# Tuning a minibinder against a MarR family regulator

The target is a MarR family transcriptional regulator from Paracoccaceae.

Target sequence: MPAAPRPSLLAQQGNLVSQPDESLTRLDTGHSHNSTFIRDGRVILDIGRYVPYFITVVHNKLARGSSAIYLERFGIGIVDWRVMASLVLEPGASASRICQLIELDKGAASRALTKLDELGYLEHEAAEHDTRRKTWTLNARGLALYDAVLDLALEREERLINGIDSEDLAVFIRVMKQMIGNLQDMG

Starting binder: MRKSKEFTPEEKEKVVFLQNEKGKVRNAIYSTLEEAGYSPEDVKREGQRIFKPIKKEFDKILDKFFFN

The two are predicted to dock like this:
Amino acid sequence: MPAAPRPSLLAQQGNLVSQPDESLTRLDTGHSHNSTFIRDGRVILDIGRYVPYFITVVHNKLARGSSAIYLERFGIGIVDWRVMASLVLEPGASASRICQLIELDKGAASRALTKLDELGYLEHEAAEHDTRRKTWTLNARGLALYDAVLDLALEREERLINGIDSEDLAVFIRVMKQMIGNLQDMG
Amino acid sequence: MRKSKEFTPEEKEKVVFLQNEKGKVRNAIYSTLEEAGYSPEDVKREGQRIFKPIKKEFDKILDKFFFN
């Protein structure tokens, strides 16, 4: 019996108990993980086993809950927050380095830096080896805002992982890092 | 300049509130100009011009916390 994931979300389908078995048949694809089944001669994607589906749903639900709160509560957007966090992680980063650290396009990084600087949260210096390139740090005002936003972000993370034991969470993080690495090879 | 960990809980609340309101005022200025149909270049130029004196007043108050 395959541990056939139910296509639960749409049609649990037909007669589970009394009729010719409409059971889901797994194909042997030669892959270590099978995200499909056959129904009526058609290969069908089983969204209950399709890893990208879960990544998308978790992201969408999390983003929906977060974006309004950051803007209303703190007057900055999520991209602004990501830039602030990257500068705490690596003080003195250039705009180019920030883009690398958080997978952000250069226009978005530039706009966030301009906004944060205008709000009085940043300081900058000319880079040691290229005086036209700026390096950025948060000043005390920026760090005070960072601390407040961090409190909210961590509270939301705690609620997200509620009921997940530490061993499972550690495995989840390791697996996510591996998938990130695999995506770079696909590029 | 004082760091946020040196603030009392009451001071932290006031600083957070004032900084948040400063950001909200900036957002309101920029969105108003956008809704009025100004180009992105004009929104930036006029938004900065309008916000600058307001930022200065917010910062005078905030400086009492950071420079004590």

None of these binders has been made or tested; every structure and binding outcome is a computed prediction.

## Design 1: Q19F/R26H

Does Q19F/R26H, in the binder's first helix, weaken or strengthen its association with the target?

Result: It greatly strengthens predicted binding, and this design becomes the current lead.

Gln19 makes backbone hydrogen bonds with the target's Tyr121 and Arg141. Phe19 gives these up but packs against both residues plus Ala144 and Leu145, a largely nonpolar patch suited to an aromatic ring. Arg26 forms a salt bridge with the target's Glu118 but sits near its positive Lys115. His26 hydrogen-bonds to Glu118 and likely eases that repulsion. Either mutation, or both, could explain the gain.

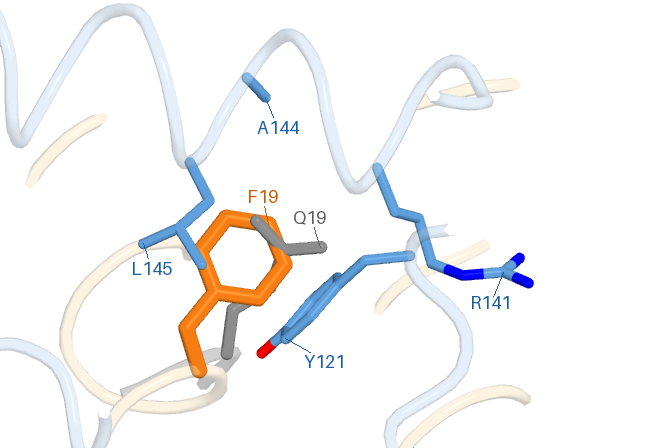
Q19F beside the target's Tyr121, Arg141, Ala144 and Leu145, with the old side chain in gray, the new in orange and target residues in blue. In every panel, a dashed line is a polar contact in that particular model; a bond that most other predictions lack is treated as absent in the text.

## Design 2: F51M/K55L

Does F51M/K55L, in the second helix, hurt or help binding?

Result: It hurts in the prediction, so the lead stands.

Phe51 rests on the target's Leu119, whereas the more flexible Met51 finds no stable contact. Leu55 reaches Leu119 but loses the contact Lys55 makes with the target's acidic Glu118. Both losses are plausible causes.

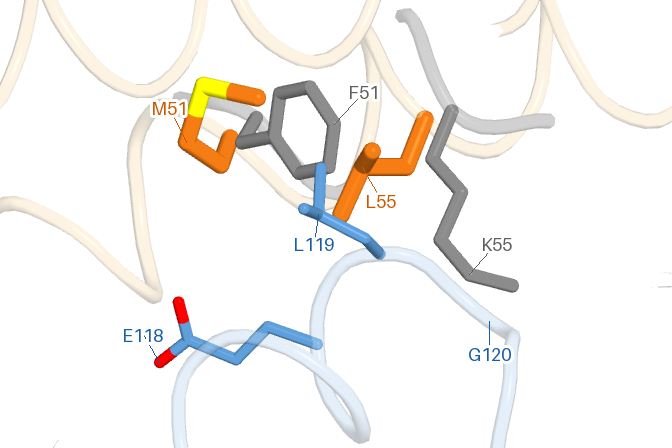
F51M and K55L near the target's Glu118, Leu119 and Gly120.

## Design 3: F65Y

If F65Y, near the binder's C-terminus, were adopted, would it be worth keeping?

Result: No, predicted binding declines sharply.

Phe65, in the second helix, has no lasting contact with the target, yet adding one hydroxyl leaves the binder without a reliable pose. The contacts do not explain why.

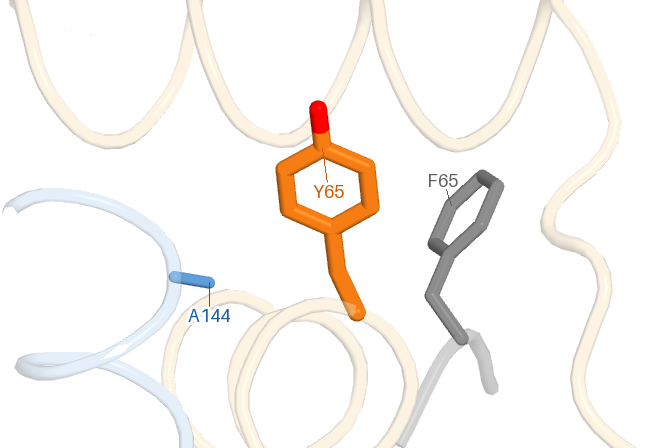
F65Y near the target's Ala144, with the variant laid onto the earlier design's pose.

## Design 4: V16L/K22W

Does V16L/K22W, in the first helix, leave binding intact?

Result: No, it severely impairs modelled binding.

In the lead, Val16 touches the target's Phe74, while Lys22 hydrogen-bonds to the backbone of its Leu119 and lies against Leu119 and Tyr121. The variant cannot be placed with confidence. Both replacements add bulk, and tryptophan may be unable to mimic lysine's slender reach to the backbone.

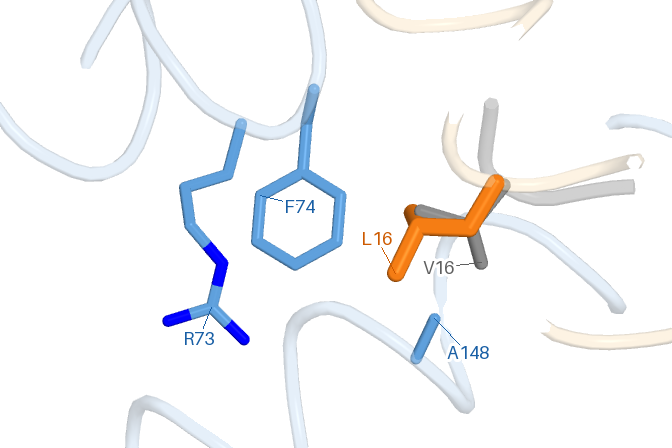
V16L near the target's Arg73, Phe74 and Ala148, with the variant laid onto the earlier design's pose.

## Design 5: V16S

Does V16S weaken or strengthen the association?

Result: Neither; predicted binding is about the same, and the lead is unchanged.

Like valine, Ser16 touches the target's Phe74. The pose shifts, and the binder's Lys12 loses its salt bridge to the target's Asp151 while the binder's Ser4 gains a hydrogen bond there. Position 16 apparently does not need a hydrophobic side chain.

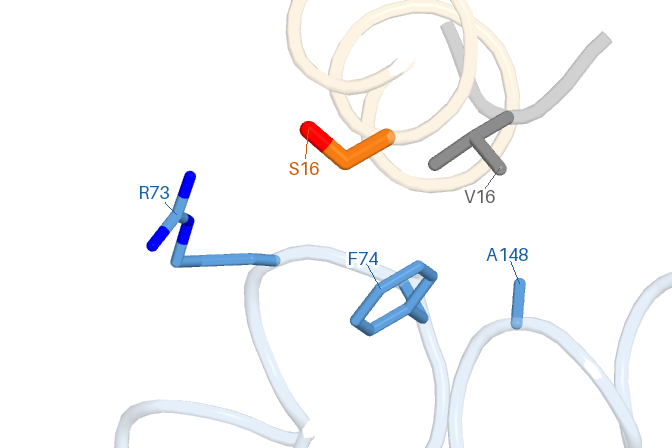
V16S near the target's Arg73, Phe74 and Ala148.

## Design 6: F19L/K44Q

Is F19L/K44Q, one mutation in each helix, a help or a hindrance?

Result: It is predicted to hurt binding badly.

Leu19 keeps most of phenylalanine's neighbors and adds a backbone hydrogen bond with the target's Tyr121, but no longer reaches Ala144. Gln44 hydrogen-bonds to the target's Glu118, which Lys44 only grazes. The smaller leucine may fill its patch less well, though removing a positive charge near Glu118 could also matter.

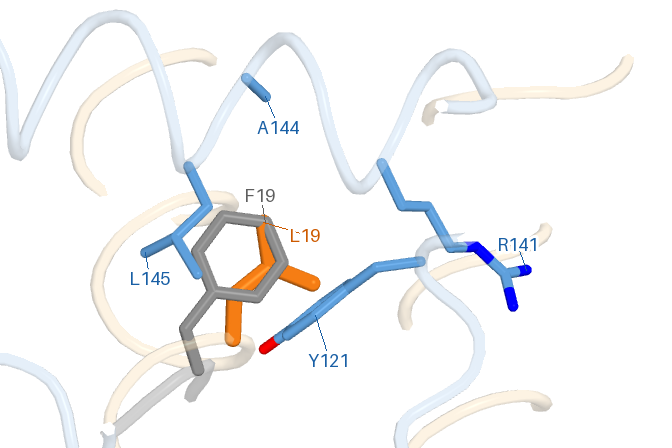
F19L beside the target's Tyr121, Arg141, Ala144 and Leu145.

## Design 7: K56D

Would K56D, in the second helix, be worth keeping?

Result: Yes, predicted binding improves, and this design becomes the current lead.

Neither Lys56 nor Asp56 holds a contact with the target, so the effect is presumably indirect. The binder's Met1, Ser4 and Lys55 gain contacts with the target's Ala140, Ala144 and Leu119 respectively, while Lys12 loses its own. Reversing a charge in this lysine-rich helix may subtly change how the binder sits.

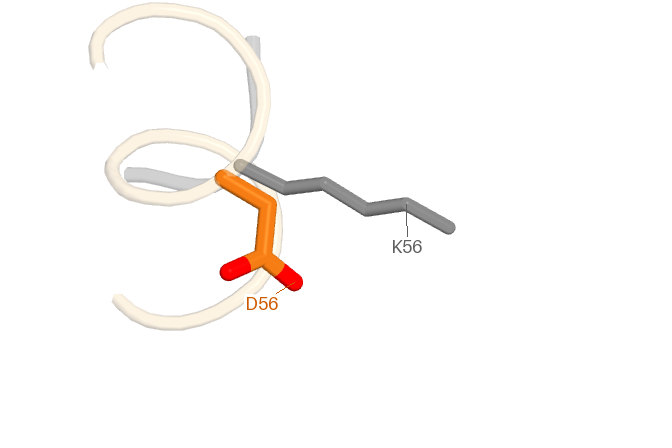
K56D, with no target residue close enough to draw.

## Design 8: N20E/K22S

Does binding survive N20E/K22S, in the first helix?

Result: No, modelled binding is far weaker.

Asn20 hydrogen-bonds to the backbone of the target's Glu72, Phe74 and Gly75, where a helix runs into a loop. Glutamate cannot donate hydrogen bonds as that amide can, and serine is probably too short to take over Lys22's bond to the target's Leu119. No convincing pose emerges, and either mutation could be responsible.

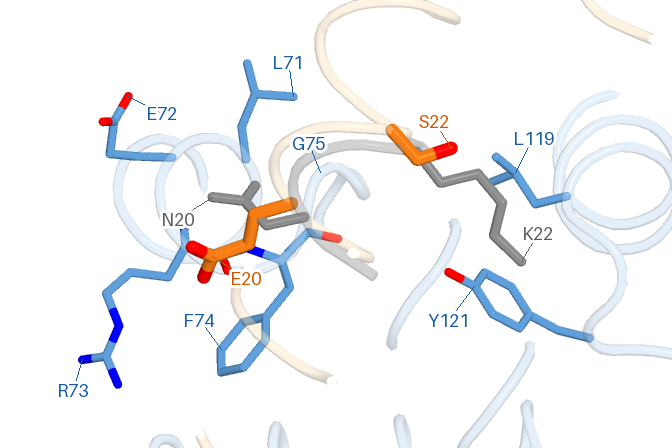
N20E and K22S near the target's Leu71 to Gly75, Leu119 and Tyr121, with the variant laid onto the earlier design's pose.

## Design 9: V25I

Does V25I, in the first helix, loosen or tighten the association?

Result: Neither, by prediction, so the lead stays.

Neither valine nor isoleucine makes a persistent target contact here, so the extra carbon likely has little to offer the interface.

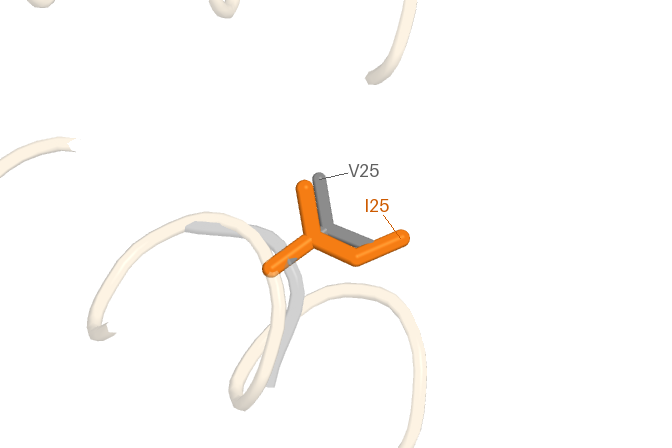
V25I, with no target residue close enough to draw.

## Design 10: E6D/K22A

Does E6D/K22A hurt or help?

Result: It hurts predicted binding greatly.

Glu6, in the binder's N-terminal loop, has no regular target partner, and aspartate preserves its charge. Alanine at 22 removes the amine that bonds to the backbone of the target's Leu119. The pose becomes uncertain, with K22A the likelier cause, although this pair cannot prove it.

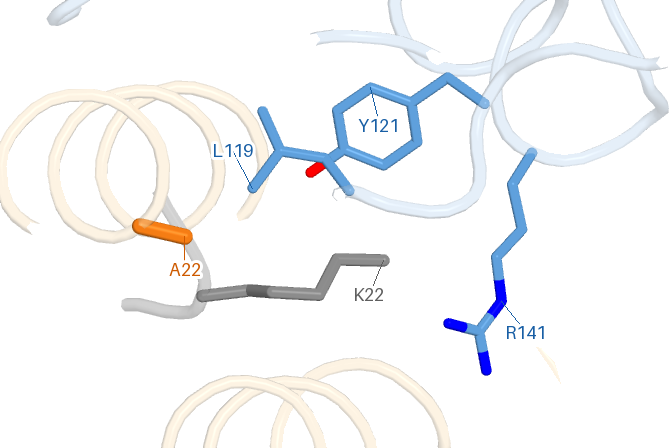
K22A near the target's Leu119, Tyr121 and Arg141.

## Design 11: S4K/K55L

If S4K/K55L were adopted, would it earn its place?

Result: No, computed binding falls steeply.

Ser4, in the N-terminal loop, sits against the target's Ala144 and hydrogen-bonds to Asp147. Lys4 only brushes Asp147, so opposite charges do not guarantee a salt bridge. Leu55 touches the target's Leu119 and Gly120 but again gives up Glu118. Their separate costs are unknown.

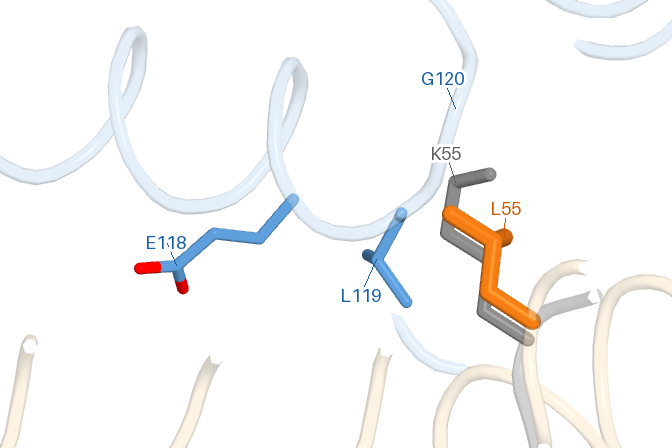
K55L near the target's Glu118, Leu119 and Gly120.

## Design 12: N20H/K24L

Does N20H/K24L, in the first helix, leave binding intact?

Result: No, it is predicted to impair binding heavily.

Lys24 only skims the target's Glu72 and Gly75, while Asn20 makes a whole set of backbone hydrogen bonds. The pose shifts, and neither replacement holds a target contact. Histidine's ring may not fit where the small amide does.

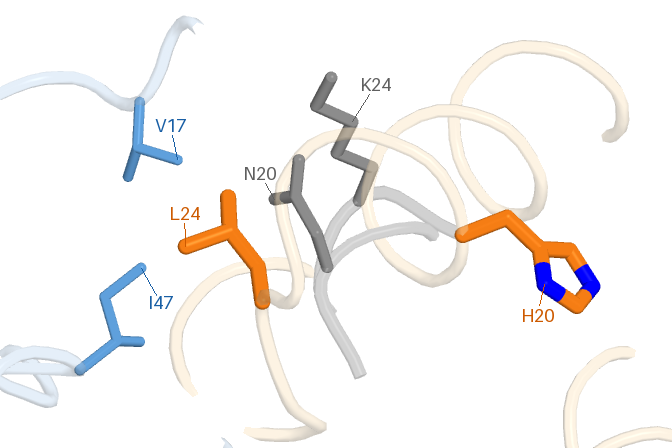
N20H and K24L with the target's Val17 and Ile47, the old binder laid onto the new pose.

## Design 13: K22A

Does K22A by itself weaken or strengthen the association?

Result: It greatly weakens predicted binding.

Ala22 scarcely reaches the target's Leu119, losing the backbone hydrogen bond and the packing on Tyr121, and the binder shifts. Lysine's contacts appear to outweigh any repulsion from the target's nearby Arg141. This mutation alone could account for Design 10.

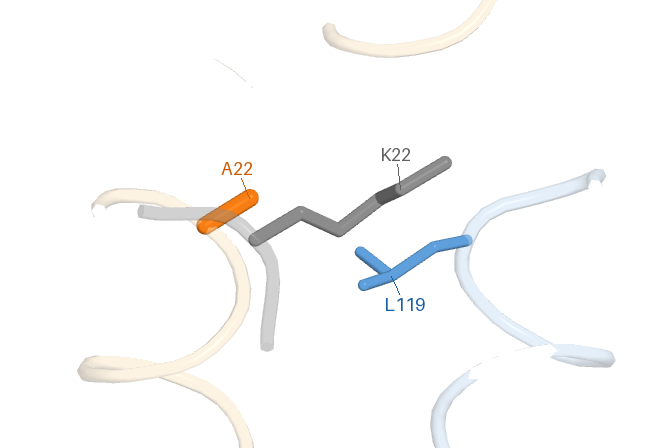
K22A near the target's Leu119, with the old binder laid onto the new pose.

## Design 14: N20Q

Does N20Q help or hurt?

Result: It hurts modelled binding.

Gln20 still touches the target's Arg73 but loses asparagine's packing on Phe74 and all its backbone hydrogen bonds. The same amide, one carbon farther out, seems to miss its partners.

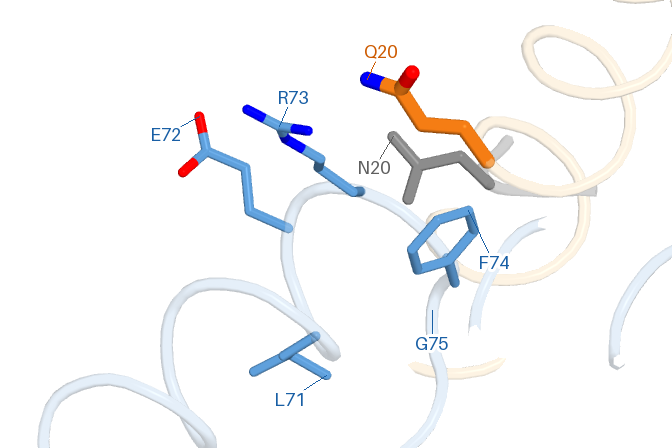
N20Q beside the target's Leu71 to Gly75.

## Design 15: S4Y/Y30H

Would S4Y/Y30H be worth adopting?

Result: Not especially; predicted binding barely changes, and the lead remains.

Tyr4 trades serine's hydrogen bond for broader packing on the target's Ala144, Asp147 and Ala148. His30, in the first helix, preserves tyrosine's hydrogen bond to the target's Glu118. Both may be tolerated, or their effects may cancel.

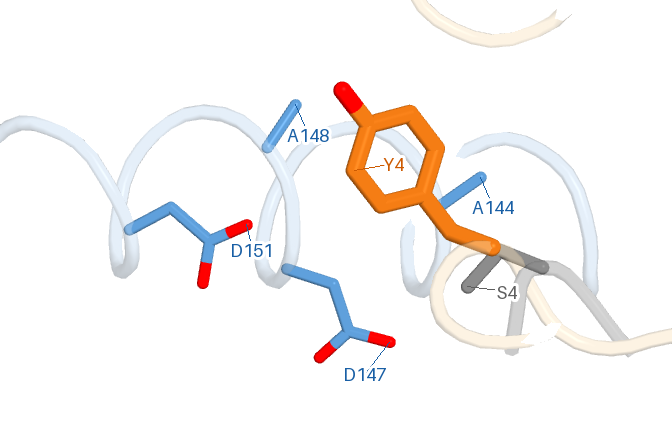
S4Y near the target's Ala144, Asp147, Ala148 and Asp151.

## Design 16: Y30R

Does binding hold up under Y30R?

Result: No, it is much weaker in the prediction.

Arg30 turns tyrosine's hydrogen bond with the target's Glu118 into a salt bridge, but the binder's distant Met1 and Ser4 lose their contacts. Accommodating the long, charged side chain may disturb the fit elsewhere.

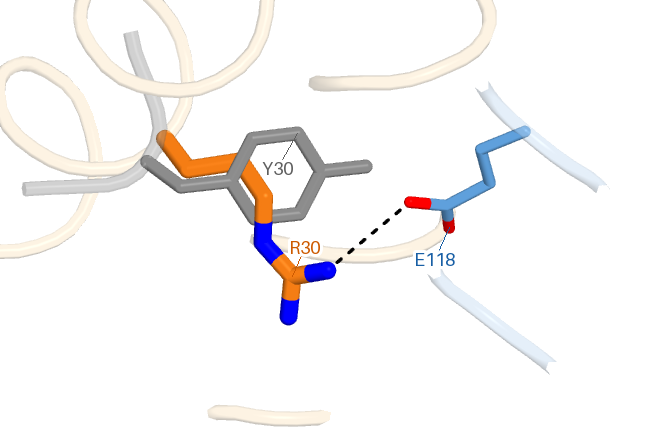
Y30R beside the target's Glu118.

## Design 17: K55Q/L62Y

Does K55Q/L62Y, in the second helix, weaken or strengthen the association?

Result: It weakens predicted binding by a wide margin.

Gln55 gains a hydrogen bond to the backbone of the target's Leu119 but loses lysine's contact with Glu118. Tyr62 lies against the target's Arg141, as leucine does. The binder's Met1 and Ser4 also let go. The lost charge or the added bulk could be to blame.

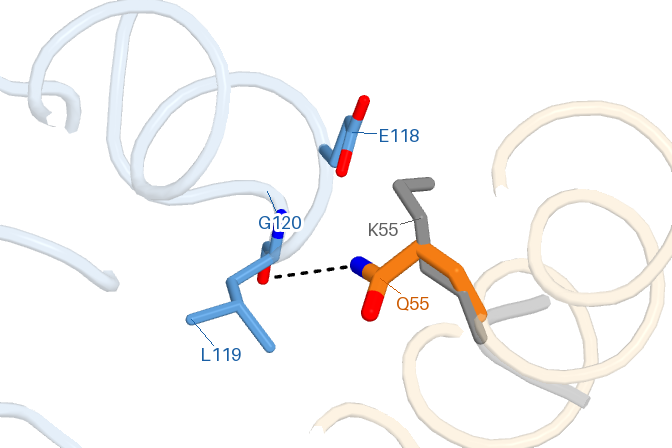
K55Q near the target's Glu118, Leu119 and Gly120.

## The final design: Q19F/R26H/K56D

Design 7 is the best overall, with a confidently modelled interface and far better predicted binding than the starting binder.

Final binder: MRKSKEFTPEEKEKVVFLFNEKGKVHNAIYSTLEEAGYSPEDVKREGQRIFKPIKDEFDKILDKFFFN

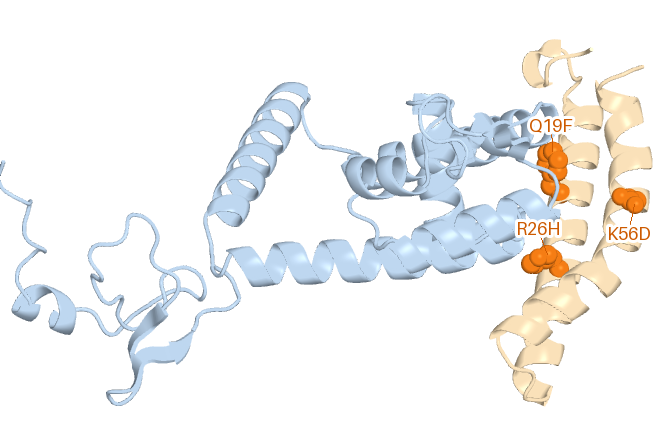
The final complex, with the target in pale blue, the binder in pale orange and side chains that differ from the start as orange spheres.

## What this target wants from a binder

The predictions favor a binder whose first helix combines nonpolar packing with precise backbone hydrogen bonds. The clearest preferences are Asn20, for the target's Glu72 to Gly75 backbone, and Lys22, for its Leu119 backbone. Every design that replaces either fares worse. Phenylalanine at 19 suits the target's patch of Tyr121, Arg141, Ala144 and Leu145, although its benefit is never isolated.

Around the target's Glu118, the models favor hydrogen-bonding rings, His26 and Tyr30, over arginine, with the clearer evidence at 30. In the binder's second helix, Phe51 and Lys55 cover the target's Leu119, though both are changed only in pairs. The binder's Asp59 and Asp63 form salt bridges with the target's Arg141, and Leu62 and Phe66 pack against it.

The binder's positions 16 and 25 tolerate serine and isoleucine, but residues without direct contacts can still matter: the predictions favor aspartate at 56 and disfavor tyrosine at 65. Above all, they argue against giving up well-placed backbone hydrogen bonds, or adding a charge merely because an opposite one is nearby.